# A minibinder on the surface of an Actinomycetes flavin reductase

The surface that the binder covered on this flavin reductase from Actinomycetes combined exposed aromatic rings, short polar loops and several arginines. The binder, a 73-residue minibinder, had two helices followed by a long loop. All structures and outcomes here came from computer prediction, and none was measured in an assay.

Target sequence: MMMSVVDVTTVRTYDVDPQDFRRAFRRHAAGVAVVTFMTAEGPRGFTATSVTSVSLQPPLVSFAVSATSSTFAAMSDADSCVIHLLGHEQDVVARRFAQRGVDRFAPPIAWSTLPSGEPLLAGATAWLRCAVRQRIPVGDHTLVIAEALEVHEDGAAPGLVYHDGLYHPVGRVDD

Starting binder: SSSAEAEALEARIKAALIEAVQALHAAEQDGTGSPEEIRRLKRLIRELNAILDKYFPGLDPDFGPYDRRDYLQ

Here is the predicted structure of the unmutated complex.
């Protein structure tokens, strides 16, 4: 039996303290992406560092959406999305799409709508137009499996990395 | 109210969100939730998010996947 809605005042505990778990992952360097999708109420999107390539044939990617994300409900209804792999100078975009209570698509964010309907942010190192194939509830997140339908990349720019609460350009070990 | 009271309220709202989403997942995954129950849970989730958007904006400006989870705490 899953937890009851009527028991919302009871705090669940697990062997690992959530603060220790998060602190450990501050040590992990992650590529920064923004996932966007269109809804009846307008464009939506969120910053993710959970984007992972999963399969080549078919071309599948995954990402997780948090239960407390302001985009959670909207994402549960989306059939397609664009995954933007952010370039090293796009920390402003990453920060905007991680904020709650603001219009994430307001200026100075530059964006347009693809012919297929999804919002596309300007300036990404690469982007993937994807069809949502599967949603898998896991703990306090939903893991989304998406199939890339279009791929665009513009080559040389280094990516954006999130590490220890800070944004960094991709660097070389010999630098 | 005091900043301690505001933090406590924010934490309770986030805990309620997590509980509501887990209940929604169970209702949808098991196939036992009525359409009415699923609609109620979705409405509750939207209402709790609206409260967070209005009263606790800007709480996680620098987050990745688990650093976005600082936002959940």
């Amino acid at each position: 039996m899953m937890m009851s809605v009527v028991d919302v005042t009871t705090v669940r505990t697990y062997d690992v303290d959530p603060q220790d778990f998060r602190r450990a992952f501050r040590r992990h360097a992650a590529g920064v992406a923004v996932v966007t999708f269109m809804t009846a109420e307008g464009p939506r999107g969120f910053t993710a560092t959970s984007v992972t390539s999963v399969s080549l044939q078919p071309p599948l990617v995954s990402f997780a959406v948090s239960a407390t994300s302001s985009t959670f409900a909207a994402m549960s209804d989306a059939d397609s999305c664009v995954i933007h792999l952010l370039g090293h100078e796009q920390d402003v975009v990453a920060r905007r799409f991680a904020q709650r209570g603001v219009d994430r698509f307001a200026p100075p964010i530059a964006w347009s709508t693809l012919p297929s309907g999804e919002p596309l942010l300007a300036g990404a190192t690469a982007w993937l137009r994807c069809a949502v194939r599967q949603r898998i509830p896991v703990g306090d997140h939903t893991l989304v499996i998406a199939e890339a339908l279009e791929v665009h990349e513009d080559g040389a720019a280094p990516g954006l990395v999130y590490h220890d609460g800070l944004y960094h350009p991709v660097g070389r070990v010999d630098d | 109210s005091s900043s301690a009271e505001a933090e406590a309220l924010e934490a309770r709202i986030k805990a309620a969100l997590i509980e509501a989403v887990q209940a929604l997942h169970a209702a949808e995954q098991d196939g036992t939730g009525s359409p009415e129950e699923i609609r109620r849970l979705k409405r509750l989730i939207r209402e709790l998010n609206a409260i967070l958007d209005k009263y606790f904006p800007g709480l996680d400006p620098d987050f990745g996947p688990y650093d976005r989870r600082d936002y959940l705490q």

At the start, the binder's first helix lay across target A67, T68, F72 and P137. Its second helix met target R100, and its loop reached target F25, R26 and Y162. Each round made substitutions in the best design so far and was judged against it.

## The first helix and the long loop

Round 1 made A26V in the binder's first helix and was predicted to be neutral. Neither alanine nor the bulkier valine kept a lasting contact with the target. The binder shifted, bringing its P61 and D62 against target T68 and S69, but the substitution was not kept.

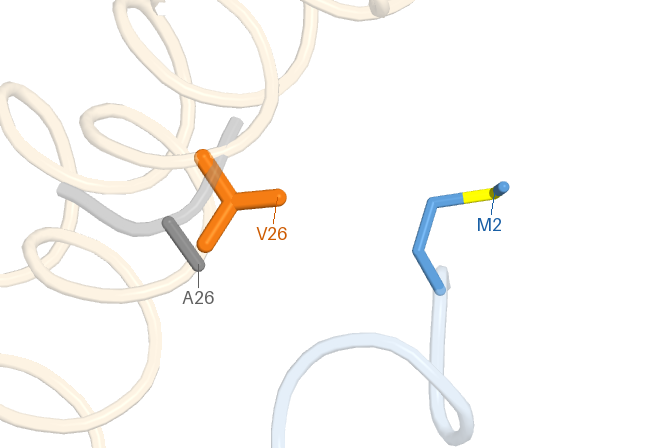
A26V near target M2, with the old side chain in gray, the new one in orange and target residues in blue. Only one of the repeated predictions is pictured each time, with dashes for its possible hydrogen bonds; a bond that most other predictions lack is treated as absent in the text.

Round 2 combined P61G, F63L, P65I and R68Q in the loop, and computed binding went up. Binder F63 had only grazed the target, whereas L63 settled against target T47 and Y162 and made a backbone hydrogen bond to T49. Binder I65 found target F21, while G61 and Q68 held no contacts. Removing two prolines may have let the loop fit its aliphatic side chains against these rings, though no substitution was isolated. All four were carried forward in a shifted pose.

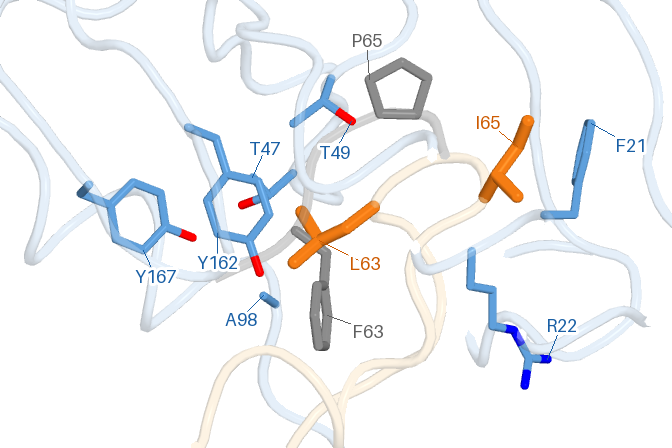
F63L and P65I with target F21, T47, T49 and Y162, the old binder laid onto the new pose.

In round 3, D30L in the first helix and Y71M in the loop left computed binding about the same. Position 30 stayed clear of the target. Binder M71 leaned on target R26, where the tyrosine had made no contact, but the pair was dropped.

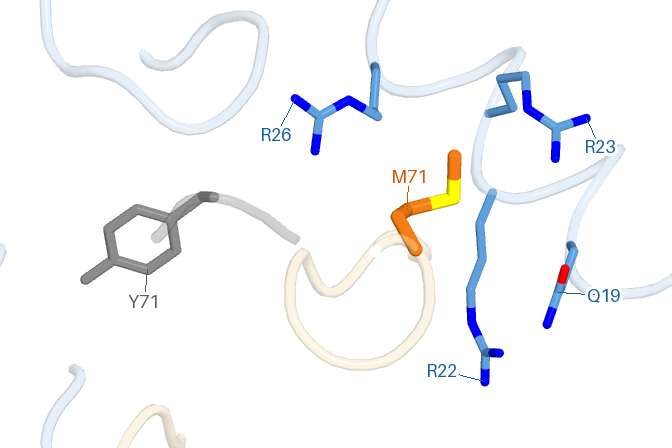
Y71M with target R22 and R26, the old binder laid onto the new pose.

## The loop beside the target's aromatic rings

Round 4 tried D67N, which was predicted to make little difference. The binder's aspartate had brushed target R22, and the asparagine lay against target Y162 and hydrogen-bonded to it. The new bond may have just offset losing a negative charge near arginine. D67 stayed.

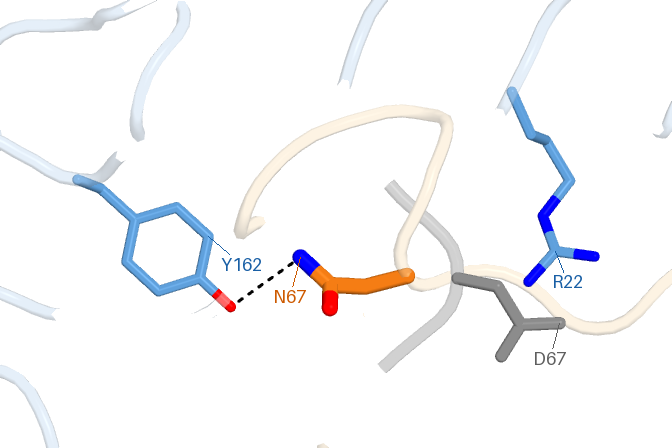
D67N with target R22 and Y162.

With D62N and R69P, the round 5 design was more likely to bind, by the model. Binder N62 kept the aspartate's contact with target F46 and added hydrogen bonds to target T49, S69 and the backbone of S66. An amide can both donate and accept hydrogen bonds, which plausibly suited this polar pocket. Binder P69 only skimmed target R22, but may have stiffened the loop. Both were carried forward.

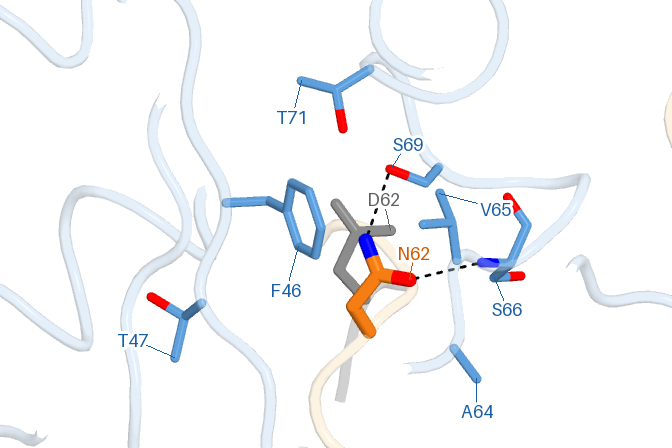
D62N with target F46, S66 and S69.

Round 6 paired I65V with Y66I, for a neutral prediction. Binder V65 still met target F21 and also reached F25 and R22. Binder I66 retained most of the tyrosine's packing, including target F25 and R26, but had no hydroxyl to bond with the backbone of target D164 and G165. Those bonds seemed dispensable or compensated. Neither substitution was kept.

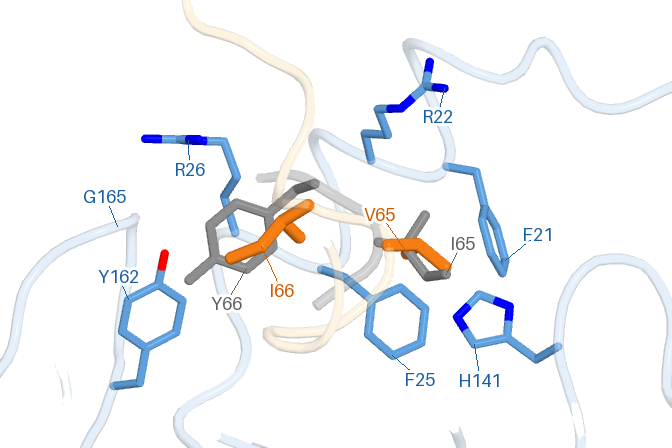
I65V and Y66I with target F21, R22, F25, R26 and G165.

## The helix face near target T68 and the loop opposite

Round 7 introduced I18T in the first helix and Y71F in the loop, and was predicted to bind worse. Binder I18 had touched target T68 and D140, while threonine reached only D140. Binder F71 moved against target Y162, and binder D67 lost its hydrogen bond there. A more polar helix face or a disturbed loop could have been responsible. The pair was discarded.

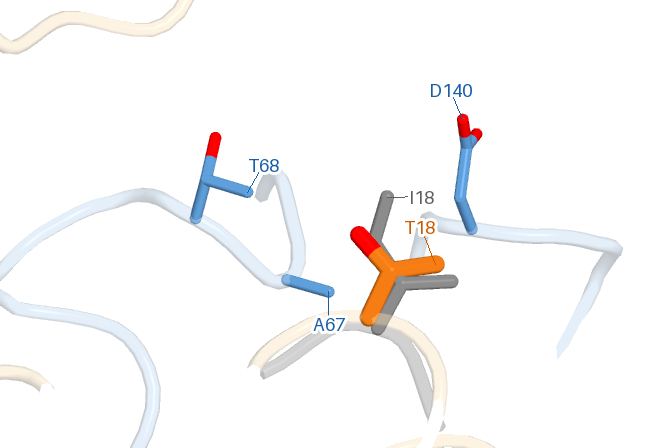
I18T with target A67, T68 and D140.

Computed binding went down in round 8, with L17A in the helix and L63A in the loop. Position 17 touched the target only lightly either way. Binder A63 left the leucine's site at target T47, A98 and Y162 for A64 and H141. The pose moved, and binder I65 lost target F21. This suggested that leucine had anchored the loop, although L63A was not tested alone. Both leucines stayed.

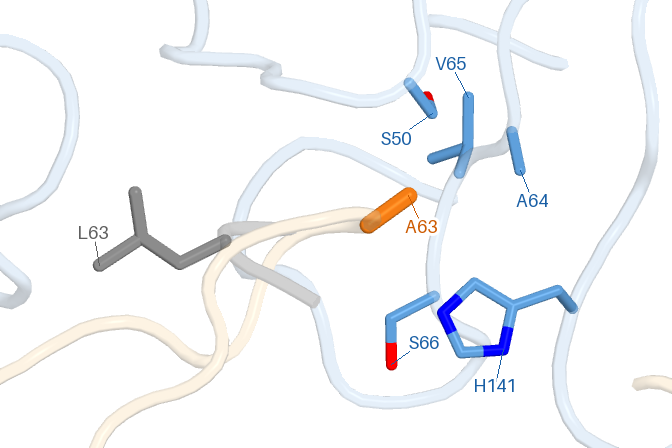
L63A with target A64 and H141, the old binder laid onto the new pose.

Round 9 made L17H alone, which was predicted to be strongly deleterious. The binder's leucine had made only glancing contact with target A67 and T68, yet with histidine the complex could not be modelled reliably. Such light contacts did not explain so large a drop, and the substitution was rejected.

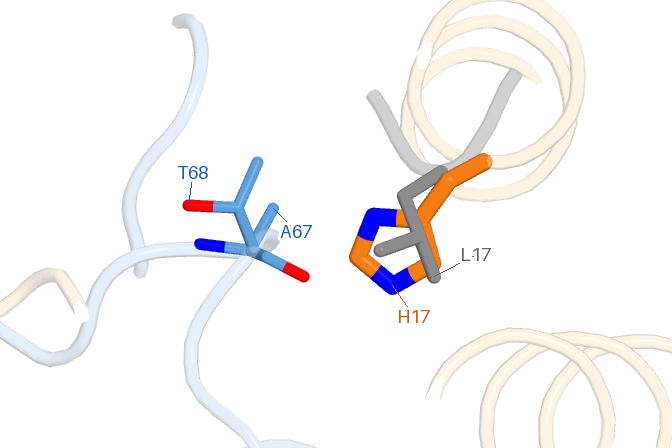
L17H with target A67 and T68.

## Polar contacts at target R22, T142 and R100

D70Y, in the loop, was expected neither to help nor to hurt in round 10. Binder D70 had formed a salt bridge with target R22, and tyrosine instead lay along target P18, Q19 and R22. Packing apparently stood in for the charge pair. D70 was retained.

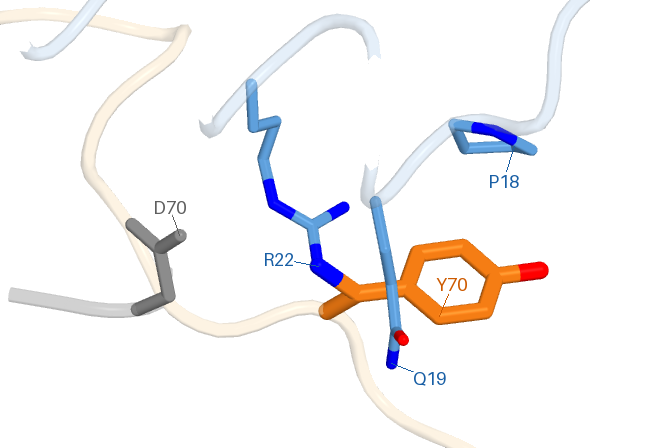
D70Y with target P18, Q19 and R22, the old binder laid onto the new pose.

Round 11 brought H25Q in the first helix and N49S in the second, and computed binding held level. Like histidine, binder Q25 rested on target P137 and hydrogen-bonded to T142. Binder S49 still bonded to target R100, now through a backbone contact. These polar replacements seemed to do much the same jobs and were not adopted.

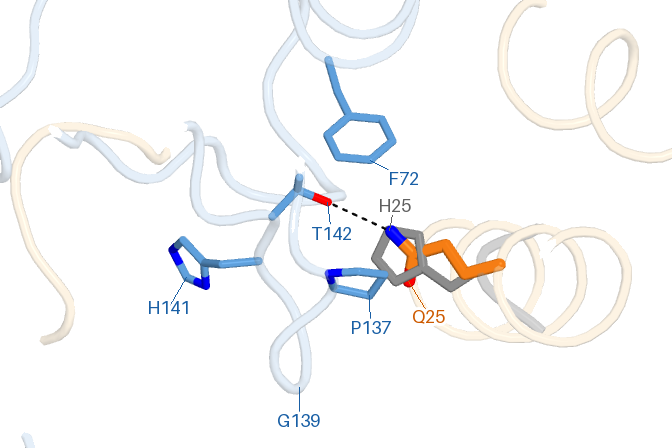
H25Q with target P137 and T142.

The loop substitutions G64Y and D70Q in round 12 made the design less likely to bind, by the model. Neither new side chain engaged the target. The salt bridge to target R22 disappeared, as did the backbone bond between binder N62 and target T49. Since D70Y had given up that bridge harmlessly, the loop may have needed glycine's flexibility at 64, though glutamine also lacked tyrosine's packing. Both were dropped.

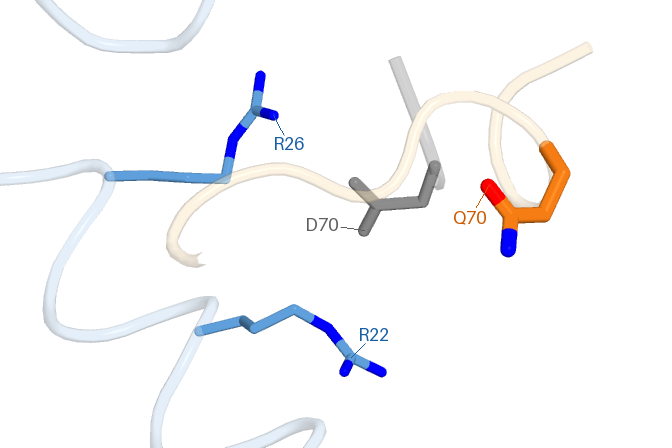
D70Q with target R22 and R26.

## The first helix from target A67 to P137

Round 13 made I18V and H25N and was predicted to bind better. Binder V18 kept target D140 but lost T68, and binder N25 kept target P137 but lost the hydrogen bond to T142. The loop also shed contacts, so the gain had no evident source, though shorter side chains may have eased the helix's fit. Valine's loss of T68 also suggested that this contact alone did not explain round 7. Both substitutions were carried forward.

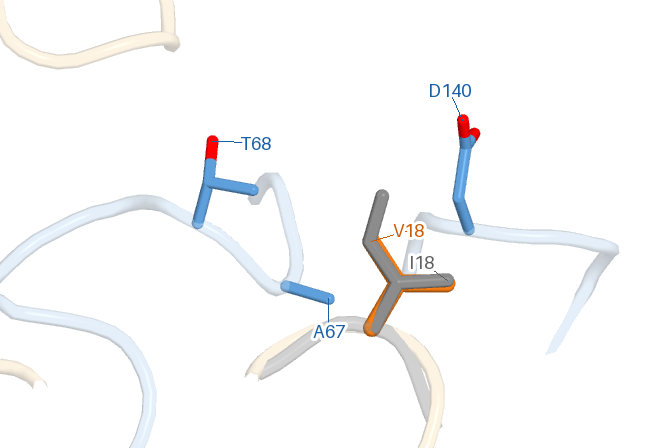
I18V with target A67, T68 and D140.

In round 14, K14L and L17H together were expected to help. Binder H17 stayed against target T68 and added a hydrogen bond to the backbone of A67, which leucine's side chain could not make. Binder L14 touched T68 less than lysine had, while binder V18 moved onto target A67 and T68, and binder N25 onto F72. L17H had been strongly deleterious in the round 9 prediction, so its effect apparently depended on the residues now at 14, 18 or 25. The pair entered the best design so far.

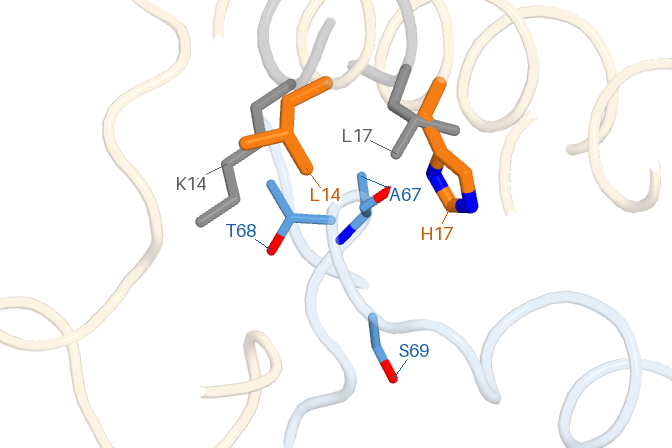
K14L and L17H with target A67, T68 and S69.

## The loop along target F21 to R26

Computed binding fell sharply in round 15, with I65Y and Y71N. Binder Y65 left the isoleucine's site on target F21 and R22 for H141, perhaps because the ring was too large. Binder Y71 had by now come to lie on target T68 and D140, hydrogen-bonding to the latter, and the shorter asparagine reached neither. Either loss could have mattered, and both substitutions were discarded.

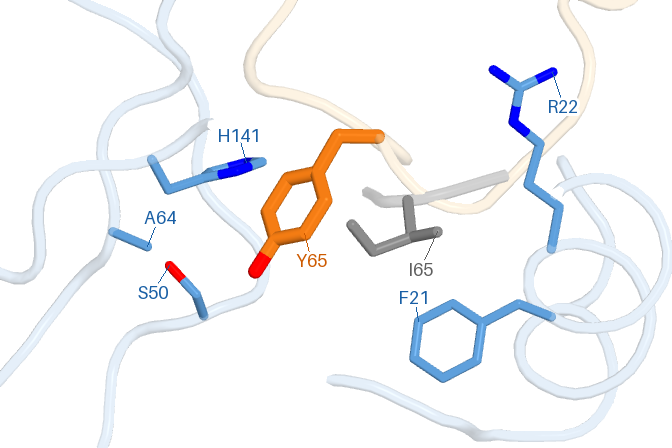
I65Y with target F21, R22 and H141.

Round 16 made Y66S, which was predicted to be beneficial. The serine gave up the tyrosine's contacts with target Y162, D164 and G165, but still touched F25 and R26 and kept the backbone bond to R22. Binder D67 gained a salt bridge with target R26, and binder N62 regained its backbone bond with target T49. A small side chain probably let the neighbouring residues seat better. The substitution was kept.

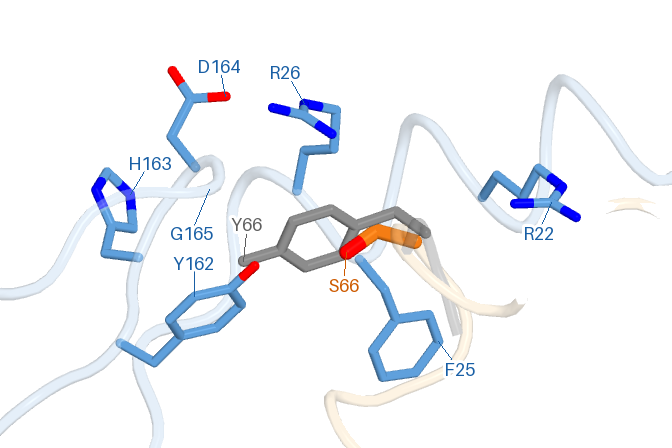
Y66S with target R22, F25, R26, Y162, D164 and G165.

## What this target wants from a binder

The round 16 design was the best overall. It was predicted to bind far better than the start, with a confidently modelled interface.

Final binder: SSSAEAEALEARILAAHVEAVQALNAAEQDGTGSPEEIRRLKRLIRELNAILDKYFPGLDGNLGISDQPDYLQ

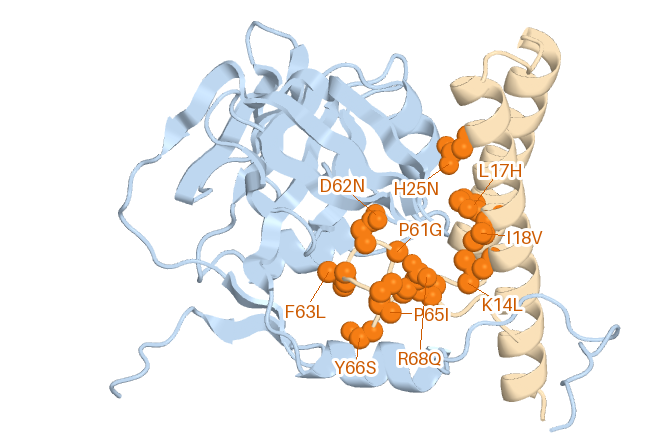
The final complex, with the target in pale blue, the binder in pale orange and side chains that differ from the start as orange spheres.

In the binder's loop, the predictions favored medium-sized aliphatic side chains: leucine at 63 against target T47, A98 and Y162, and isoleucine or valine at 65 against target F21. They also favored an amide at 62 for target T49, S66 and S69, and a small serine at 66. Binder Y71 bridged target T68 and D140.

On the first helix, the predictions favored valines at 18 and 21 over target A67, and a compact polar residue at 25 by target P137 and T142. Histidine at 17 was favored only alongside L14, V18 and N25. Binder D53, D60 and D67 complemented target R100, R104 and R26, although D53 and D60 were never varied and asparagine was tolerated at 67.

The predictions argued against alanine at 63, tyrosine at 64 or 65, threonine at 18 and asparagine at 71, each tried only with a second substitution. Extra contacts alone, as at 67 and 70, did not raise computed binding.